# Side-chain replacements in a minibinder against PcaG

The starting design is a 94-residue minibinder directed at PcaG from the Mycobacterium simiae complex. All structures and binding effects described here are computed, not measured.

Target sequence: MAELPCTPGQTVGPFLHLGLPCTGEPADGPDAVRLHGTVYDGDGAPIPDALVELWQAEARWGRAATDTDGHYRFTTVVPGNPPFFAITVFARGLLDRLFTRAYLPGVDPDADPVLGTVDADRRPTMLCVAEGRADYRFDIRLQGPRETVFLAYRGAGG

Starting binder: SRVELDEEETLEDFEWFVEMLKIALKSYKDGDFDEEELEEAIATLISLIIKIIKNYGSDSMSDLILAILELFKSSDDEVIREAYEELLEIIESR

Computed backbone of the complex, before any changes:
């Protein structure tokens, strides 16, 4: 659903077609996919004005703010290798950006060195849900019993 | 609710974000990426660098950190110059 047409001065660049509110060219080719979801707080309420970034192989980058219903969306392509969208989120009340990954459904967790170390009952929080051909949902829960698993970069030593 | 990356995974993830920053800088210089987009990409990288530097030992010399400093060093652009100064301060305090 597009509310406004894209303008060249606002959205042009190698990263812009991934995360801007424009759904037009070049992201409407046969390989285009939608990634969308909702950002929730610890009580399960949607968070408006959260900043979600998408980082993807082959220099694909996008950034979107959640709307009043907590919803974000990107038009991009299916990641090949690595088989995930790298996601950052920042929202009111967080001290720092949180990093996570939205893995494609069907990825073998034992084949991925990060996902394979996540407890099996927590892995679904790092998986997209397929909603048809070319449409993926990834909800982000910042706190609570169903909170998304986030990355910790504590092993960089040396 | 966290998954810890080991040293190799952390360095690979860091290298990956540094490569994205190089492309963002080139896109900005070519006029394909605006100032706000560059600032936000830089802010994400700085957040990651801070997380990684907290876990480095006394040997803070890293080819990747030096490469990042070189990307920012030779620019008249105010956004890029401010990022260079912030990175220098972070690195020198560690």

The binder's N-terminal strand pairs with the target strand spanning Phe150 to Ala152. Its first two helices lie across a face bearing the target's Trp55, Phe99 and Tyr153, bordered by charged side chains. Each variant is made from and compared with the current lead, initially this design.

## Glu9Phe and Lys51Arg

Binder Glu9 rests against target Val114, while Lys51 forms a salt bridge with target Asp96 and touches Arg97, Phe99 and Tyr153. With both replaced, predicted affinity is much lower. No reliable pose emerges, so neither replacement can be singled out.

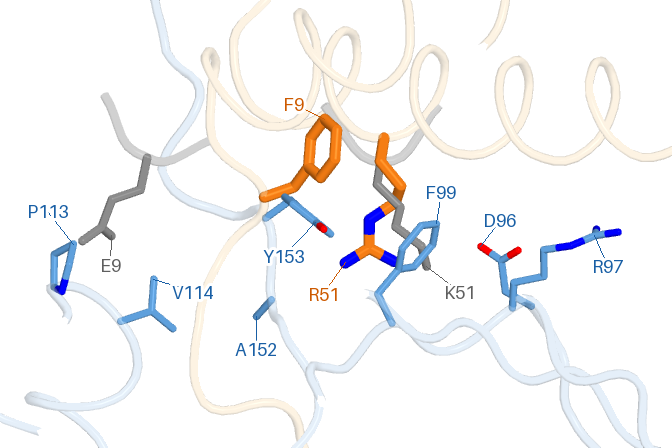
Glu9Phe and Lys51Arg are overlaid on the earlier pose near target Val114 and Asp96, with old side chains gray, new ones orange and target residues blue. Each close-up shows one of several predicted models, with close polar atoms joined by dashes; the text goes by what most predictions agree on, which may be fewer bonds.

## Glu7Met and Asp32Leu

Binder Glu7 and Asp32 only graze target Gly157 and Leu16, respectively. The variant is predicted to bind far more weakly, and its placement is uncertain. Such marginal contacts do not explain the loss.

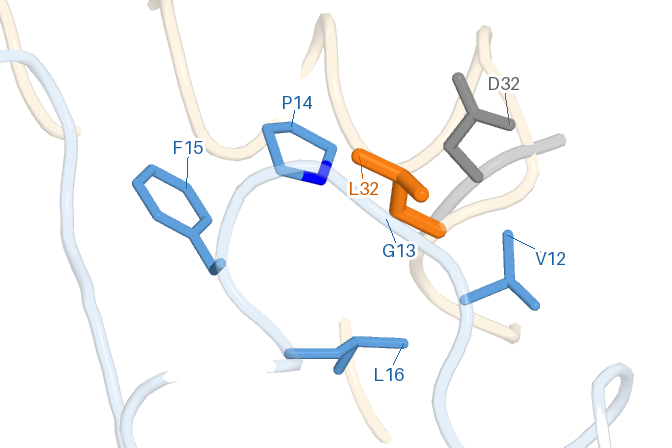
Asp32Leu is overlaid on the earlier pose near target Phe15 and Leu16.

## Val3Phe and Lys51Arg

Binder Val3 nestles among target Val114, Val118, Val149 and Leu151, and Lys51 pairs with target Asp96. Predicted binding is weaker, with no dependable pose. Phenylalanine may crowd the valine's niche, although arginine, now present in two weaker variants, could also be responsible.

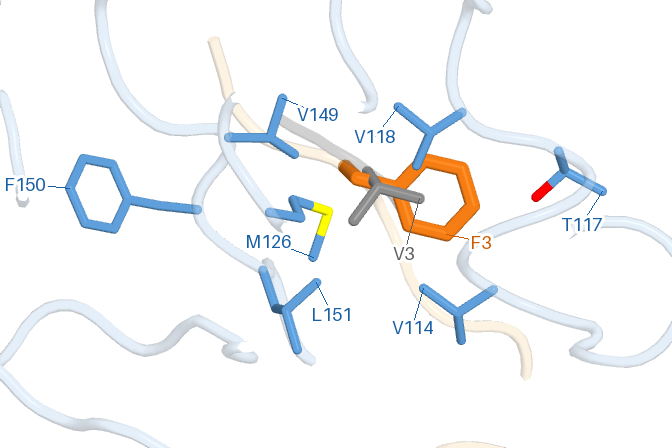
Val3Phe is shown beside target Val114, Val118 and Leu151.

## Leu5Trp and Thr44Asn

Binder Leu5 lies against target Val114, Leu151 and Tyr153. Binder Thr44 hydrogen-bonds to target Glu53 and Arg97 beside Trp55 and Phe99. Predicted affinity is much lower, and the complex cannot be modelled with confidence. Either larger side chain might fit its enclosed site poorly.

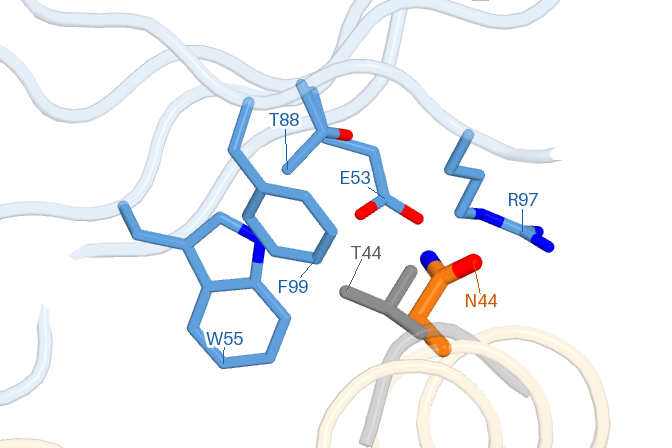
Thr44Asn is overlaid on the earlier pose among target Glu53, Trp55 and Arg97.

## Asp13Gly and Asp32Met

Binder Asp13 makes a salt bridge to target Arg101 and a hydrogen bond to Tyr153; Asp32 merely brushes target Leu16. Predicted binding is far weaker, leaving the pose unresolved. Glycine cannot supply those side-chain bonds and tends to destabilize helices, making it a plausible, though unisolated, cause.

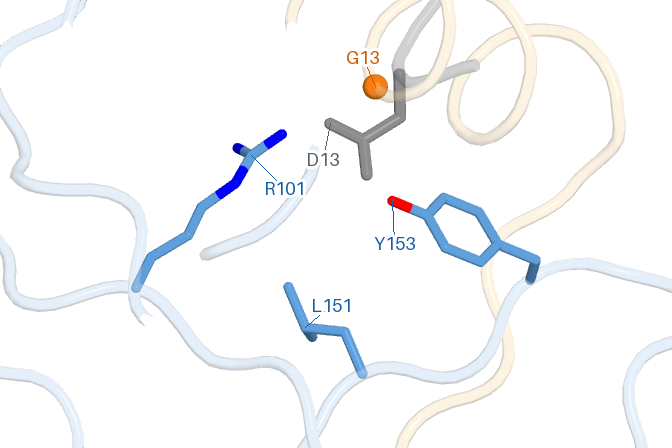
Asp13Gly is shown near target Arg101 and Tyr153.

## Val3Ile and Asp32Glu

These conservative replacements lengthen binder Val3, in its hydrophobic niche by target Val118, and Asp32, at the fringe near target Leu16. The variant is predicted to bind more weakly and has no trustworthy pose. The niche may lack room for even one extra carbon, but the glutamate's contribution is unknown.

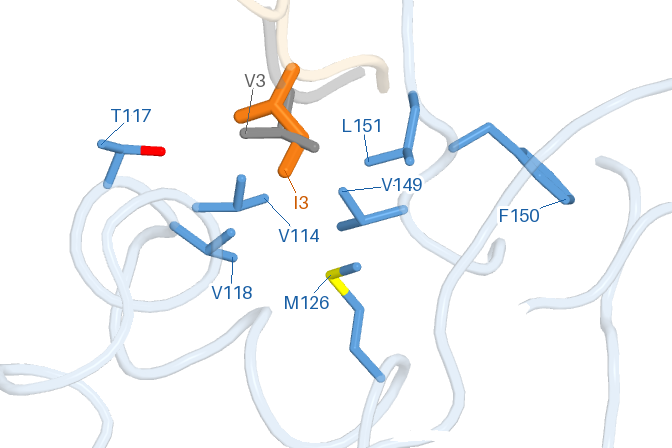
Val3Ile is shown among target Val114, Val118 and Val149.

## Glu7Leu and Glu37Tyr

Binder Glu7 scarcely reaches target Gly157, and Glu37 lightly touches target Leu16 and Trp61. Predicted affinity is lower. Without a secure pose, the reason remains open.

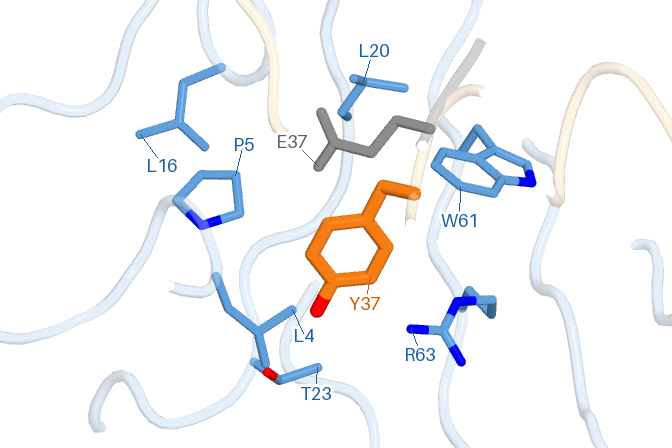
Glu37Tyr is shown near target Leu16 and Trp61.

## Glu4Val and Ile52Phe

Binder Glu4 lies against target Arg154, whereas Ile52 has no consistent partner on the target. Predicted binding is weaker, and the docking is uncertain. Removing a negative charge beside arginine could cost attraction, or phenylalanine could disturb the binder's second helix.

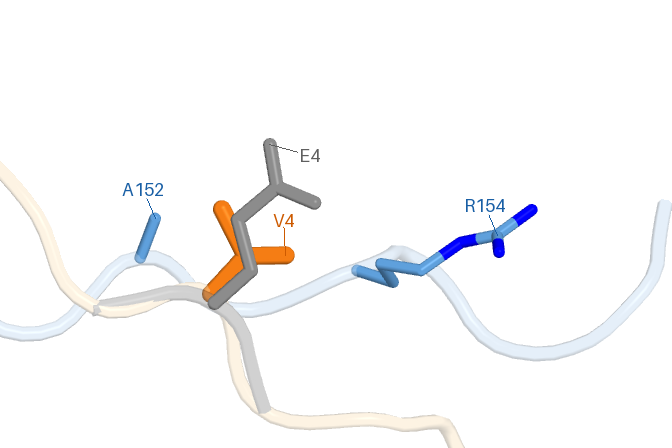
Glu4Val is shown beside target Ala152 and Arg154.

## Ser27Arg and Glu37Met

Binder Ser27, in the first helix, makes no lasting target contact, and Glu37, in the second, skims target Leu16 and Trp61. Predicted affinity is higher, and this variant becomes the current lead.

Arg27 reaches target Thr23 and hydrogen-bonds to the backbone of Glu58 and Ala59. Met37 settles against target Thr23 and Trp61, where a flexible nonpolar chain plausibly suits the indole ring better than a carboxylate. Either may account for the gain, which comes despite binder Glu40 losing its salt bridge to target Arg97.

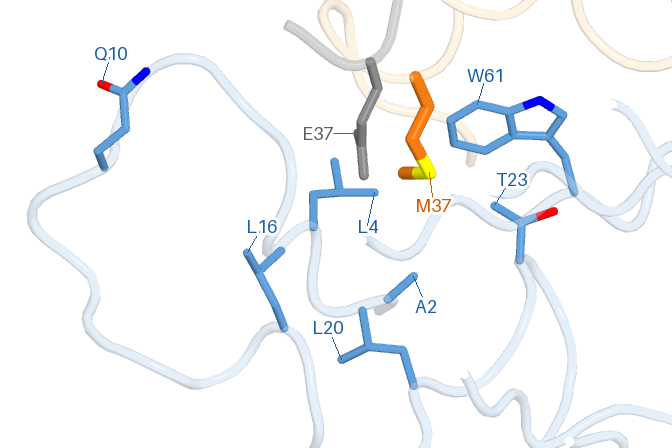
Glu37Met is shown near target Thr23 and Trp61.

## Trp16Asn and Met20Ser

In the first helix, binder Trp16 covers target Trp55, Gln56, Pro82 and Ala86, while Met20 meets target Trp55 and Ala57. The variant is predicted to bind more tightly, so both replacements are carried forward.

Asn16 only grazes target Ala57 and Pro82, and Ser20 still touches Trp55. Binder Leu5 gains a backbone hydrogen bond with target Arg154, and Glu40 regains its salt bridge, although Ile23 and Arg27 lose contacts. Shedding bulk may let the binder seat better overall.

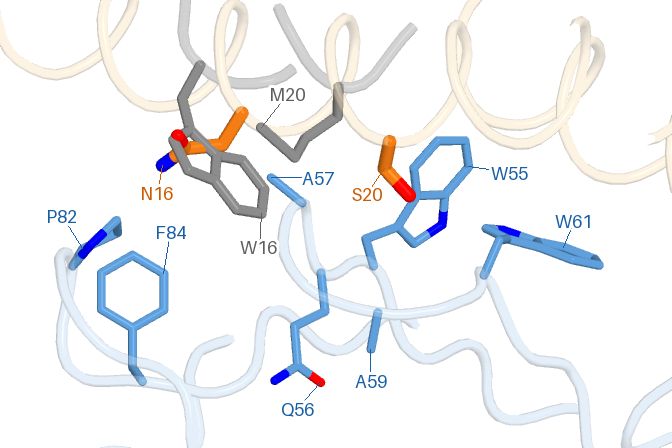
Trp16Asn and Met20Ser are shown near target Trp55, Ala57 and Pro82.

## Phe14Leu, Thr44Ser, Lys51Gln and Tyr56His

Binder Phe14 and Tyr56 have no persistent target contacts in the current lead. Thr44 bonds to target Glu53 and Arg97, and Lys51 pairs with target Asp96 beside Phe99. Predicted binding is stronger, and all four replacements enter the current lead.

The pose shifts. Ser44 keeps the hydrogen bond to target Glu53 and touches Trp55 and Trp61. Gln51 gives up the salt bridge but bonds to the backbone of target Arg97, and His56 bonds to that of Gly155. Leu14 still has no steady partner, while binder Asn16 gains a bond to the backbone of target Trp55. Polar groups meeting exposed backbone may help, but the individual effects cannot be separated.

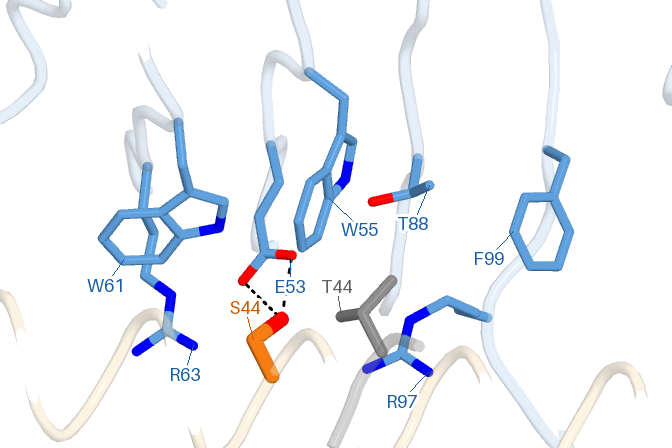
Thr44Ser is shown among target Glu53, Trp55 and Trp61.

## Leu5Tyr and Asp13Leu

Binder Leu5 and Asp13 both touch target Tyr153, with Leu5 also against Val114 and Leu151, and Asp13 paired with Arg101. Predicted affinity is much lower.

Tyr5 keeps its backbone pairing but loses target Tyr153, and binder Val3 loses Val114 and Val118. Leu13 touches target Phe99 but forfeits the salt bridge and hydrogen bond. Crowding at position 5 and lost polar bonds at 13 would both fit the earlier tryptophan and glycine results.

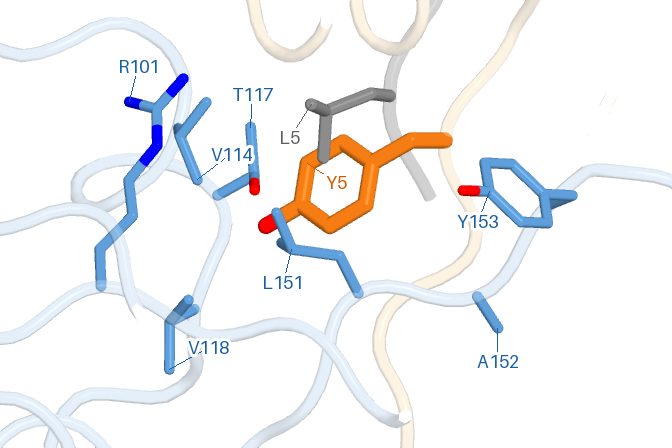
Leu5Tyr is shown near target Val114, Leu151 and Tyr153.

## Asn55Glu and Ser58Pro

Binder Asn55, ending the second helix, now just brushes target Tyr153; Ser58, in the following loop, makes no regular target contact. This pair is predicted to bind more tightly and becomes the current lead.

Glu55 only skims target Phe99, Tyr153 and Arg154, and Pro58 gains no partner, so contacts explain little. Attraction to Arg154 or a stiffer loop might contribute.

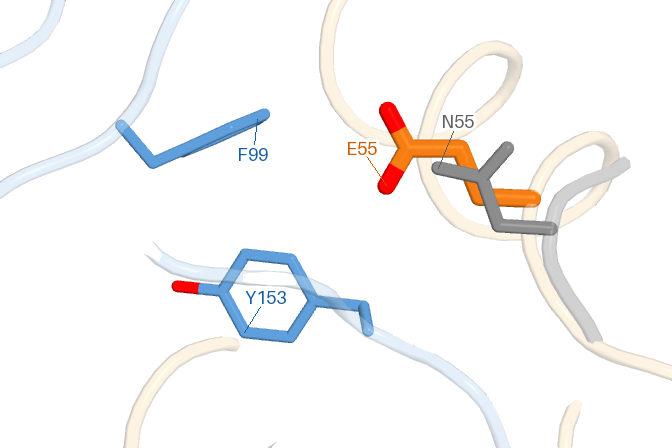
Asn55Glu is shown near target Phe99 and Tyr153.

## Glu4Val and Gly57Phe

Binder Glu4 rests on target Arg154, while the loop residue Gly57 has no stable target contact. Predicted binding is weaker.

Val4 hardly reaches target Ala152 and Arg154, and Phe57 finds no partner. The pose moves, and binder Asn16 loses its bonds to the backbone of target Trp55 and Ala57. Both variants containing Val4 fare poorly, consistent with a useful negative charge here, though neither isolates it.

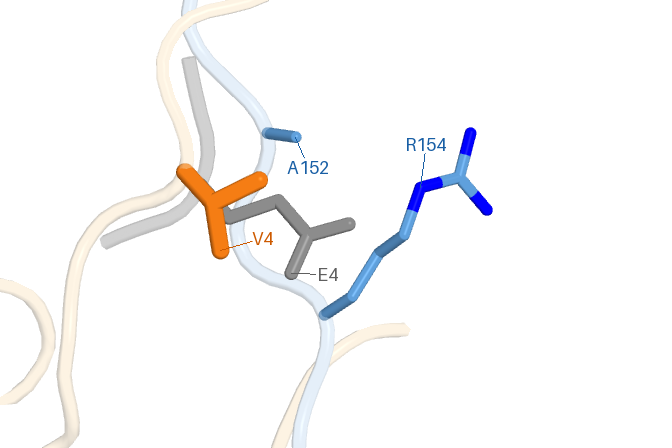
Glu4Val is shown next to target Ala152 and Arg154.

## Leu45Ala and Gly57Phe

Binder Leu45 leans on target Trp55, and Gly57 again starts without a partner. The variant's predicted affinity is lower.

Ala45 still touches Trp55 and Phe57 now meets target Arg154 and Gly155, but binder Met37 loses target Trp61. Alanine may leave a gap, or the loop may need glycine's flexibility.

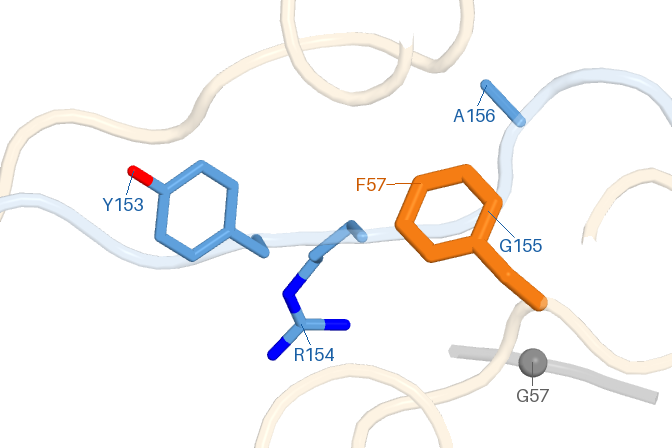
Gly57Phe is shown near target Arg154 and Gly155, with the old binder overlaid on the new pose.

## Thr10Val and Leu48Ile

Binder Thr10 touches target Tyr153, and Leu48 sits against target Trp55, Arg97 and Phe99. The variant is predicted to bind more weakly.

Both new residues keep those partners, while binder Ser20 loses hydrogen bonds to the backbone of target Ala57 and Trp61. Removing a hydroxyl or moving a branch point may subtly alter helix seating, but the contacts do not settle this.

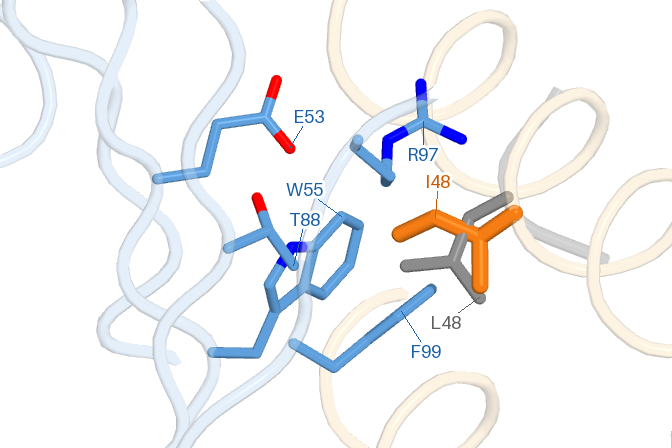
Leu48Ile is shown against target Trp55, Arg97 and Phe99.

## Asp32Ile and Leu45Ala

Binder Asp32 now lacks any sustained target contact, and Leu45 rests on target Trp55. Predicted binding is weaker.

Ile32 gains no partner, and Ala45 retains Trp55. Binder Met37 loses target Trp61, as in the other Ala45 variant, suggesting that leucine's bulk supports this region. However, every variant altering Asp32 has also fared poorly.

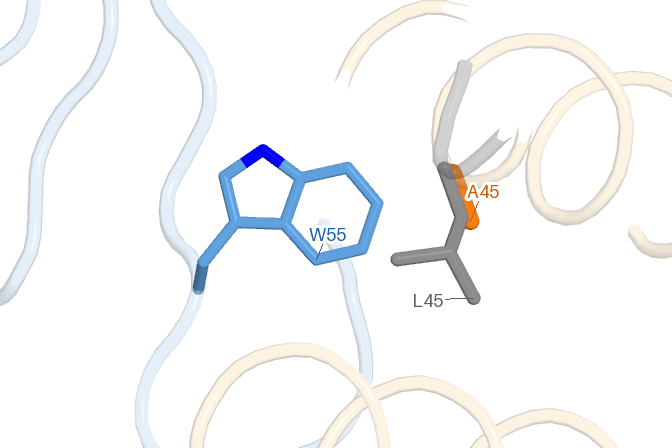
Leu45Ala is shown beside target Trp55.

## The resulting design and what PcaG asks of a binder

The best design is the lead established by Asn55Glu and Ser58Pro. It also carries Phe14Leu, Trp16Asn, Met20Ser, Ser27Arg, Glu37Met, Thr44Ser, Lys51Gln and Tyr56His. Its interface is confidently modelled, and its predicted affinity is much higher than the starting design's.

Final binder: SRVELDEEETLEDLENFVESLKIALKRYKDGDFDEEMLEEAIASLISLIIQIIKEHGPDSMSDLILAILELFKSSDDEVIREAYEELLEIIESR

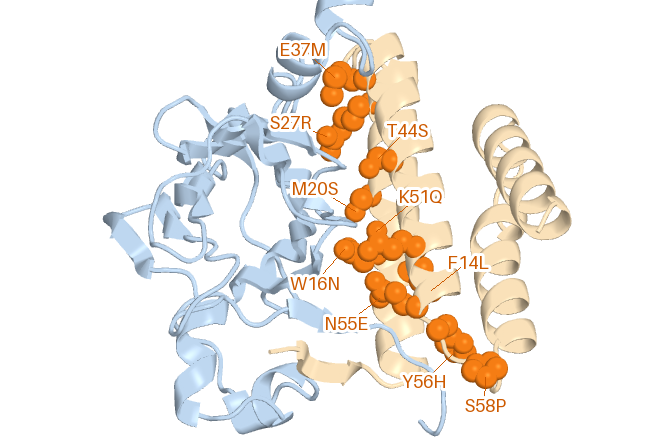
The final complex shows the target in pale blue, the binder in pale orange and side chains that differ from the start as orange spheres.

The predictions favor a binder strand paired with target Phe150 and Ala152, with compact aliphatic residues at positions 3 and 5 facing target Val114 and Leu151. They favor acids at position 13, for target Arg101 and Tyr153, and probably at 4, beside Arg154. Binder Phe17, Leu45 and Leu48 supply hydrophobic cover across target Trp55 and Phe99, and Met37 meets Trp61.

Around this core, the predictions favor modest polar side chains: binder Asn16 and Ser20 for the target backbone from Trp55 to Ala57, Ser44 for target Glu53, and Gln51 for Arg97. Binder Arg27 is less certain, since it ends up near the like-charged target Arg60.

The changes to avoid are enlarging positions 3 or 5, removing the acid at 13, shrinking Leu45, and placing hydrophobic residues at loop positions 32 or 57. Because replacements always came in groups, these predicted preferences are firmer for combinations than for any single residue.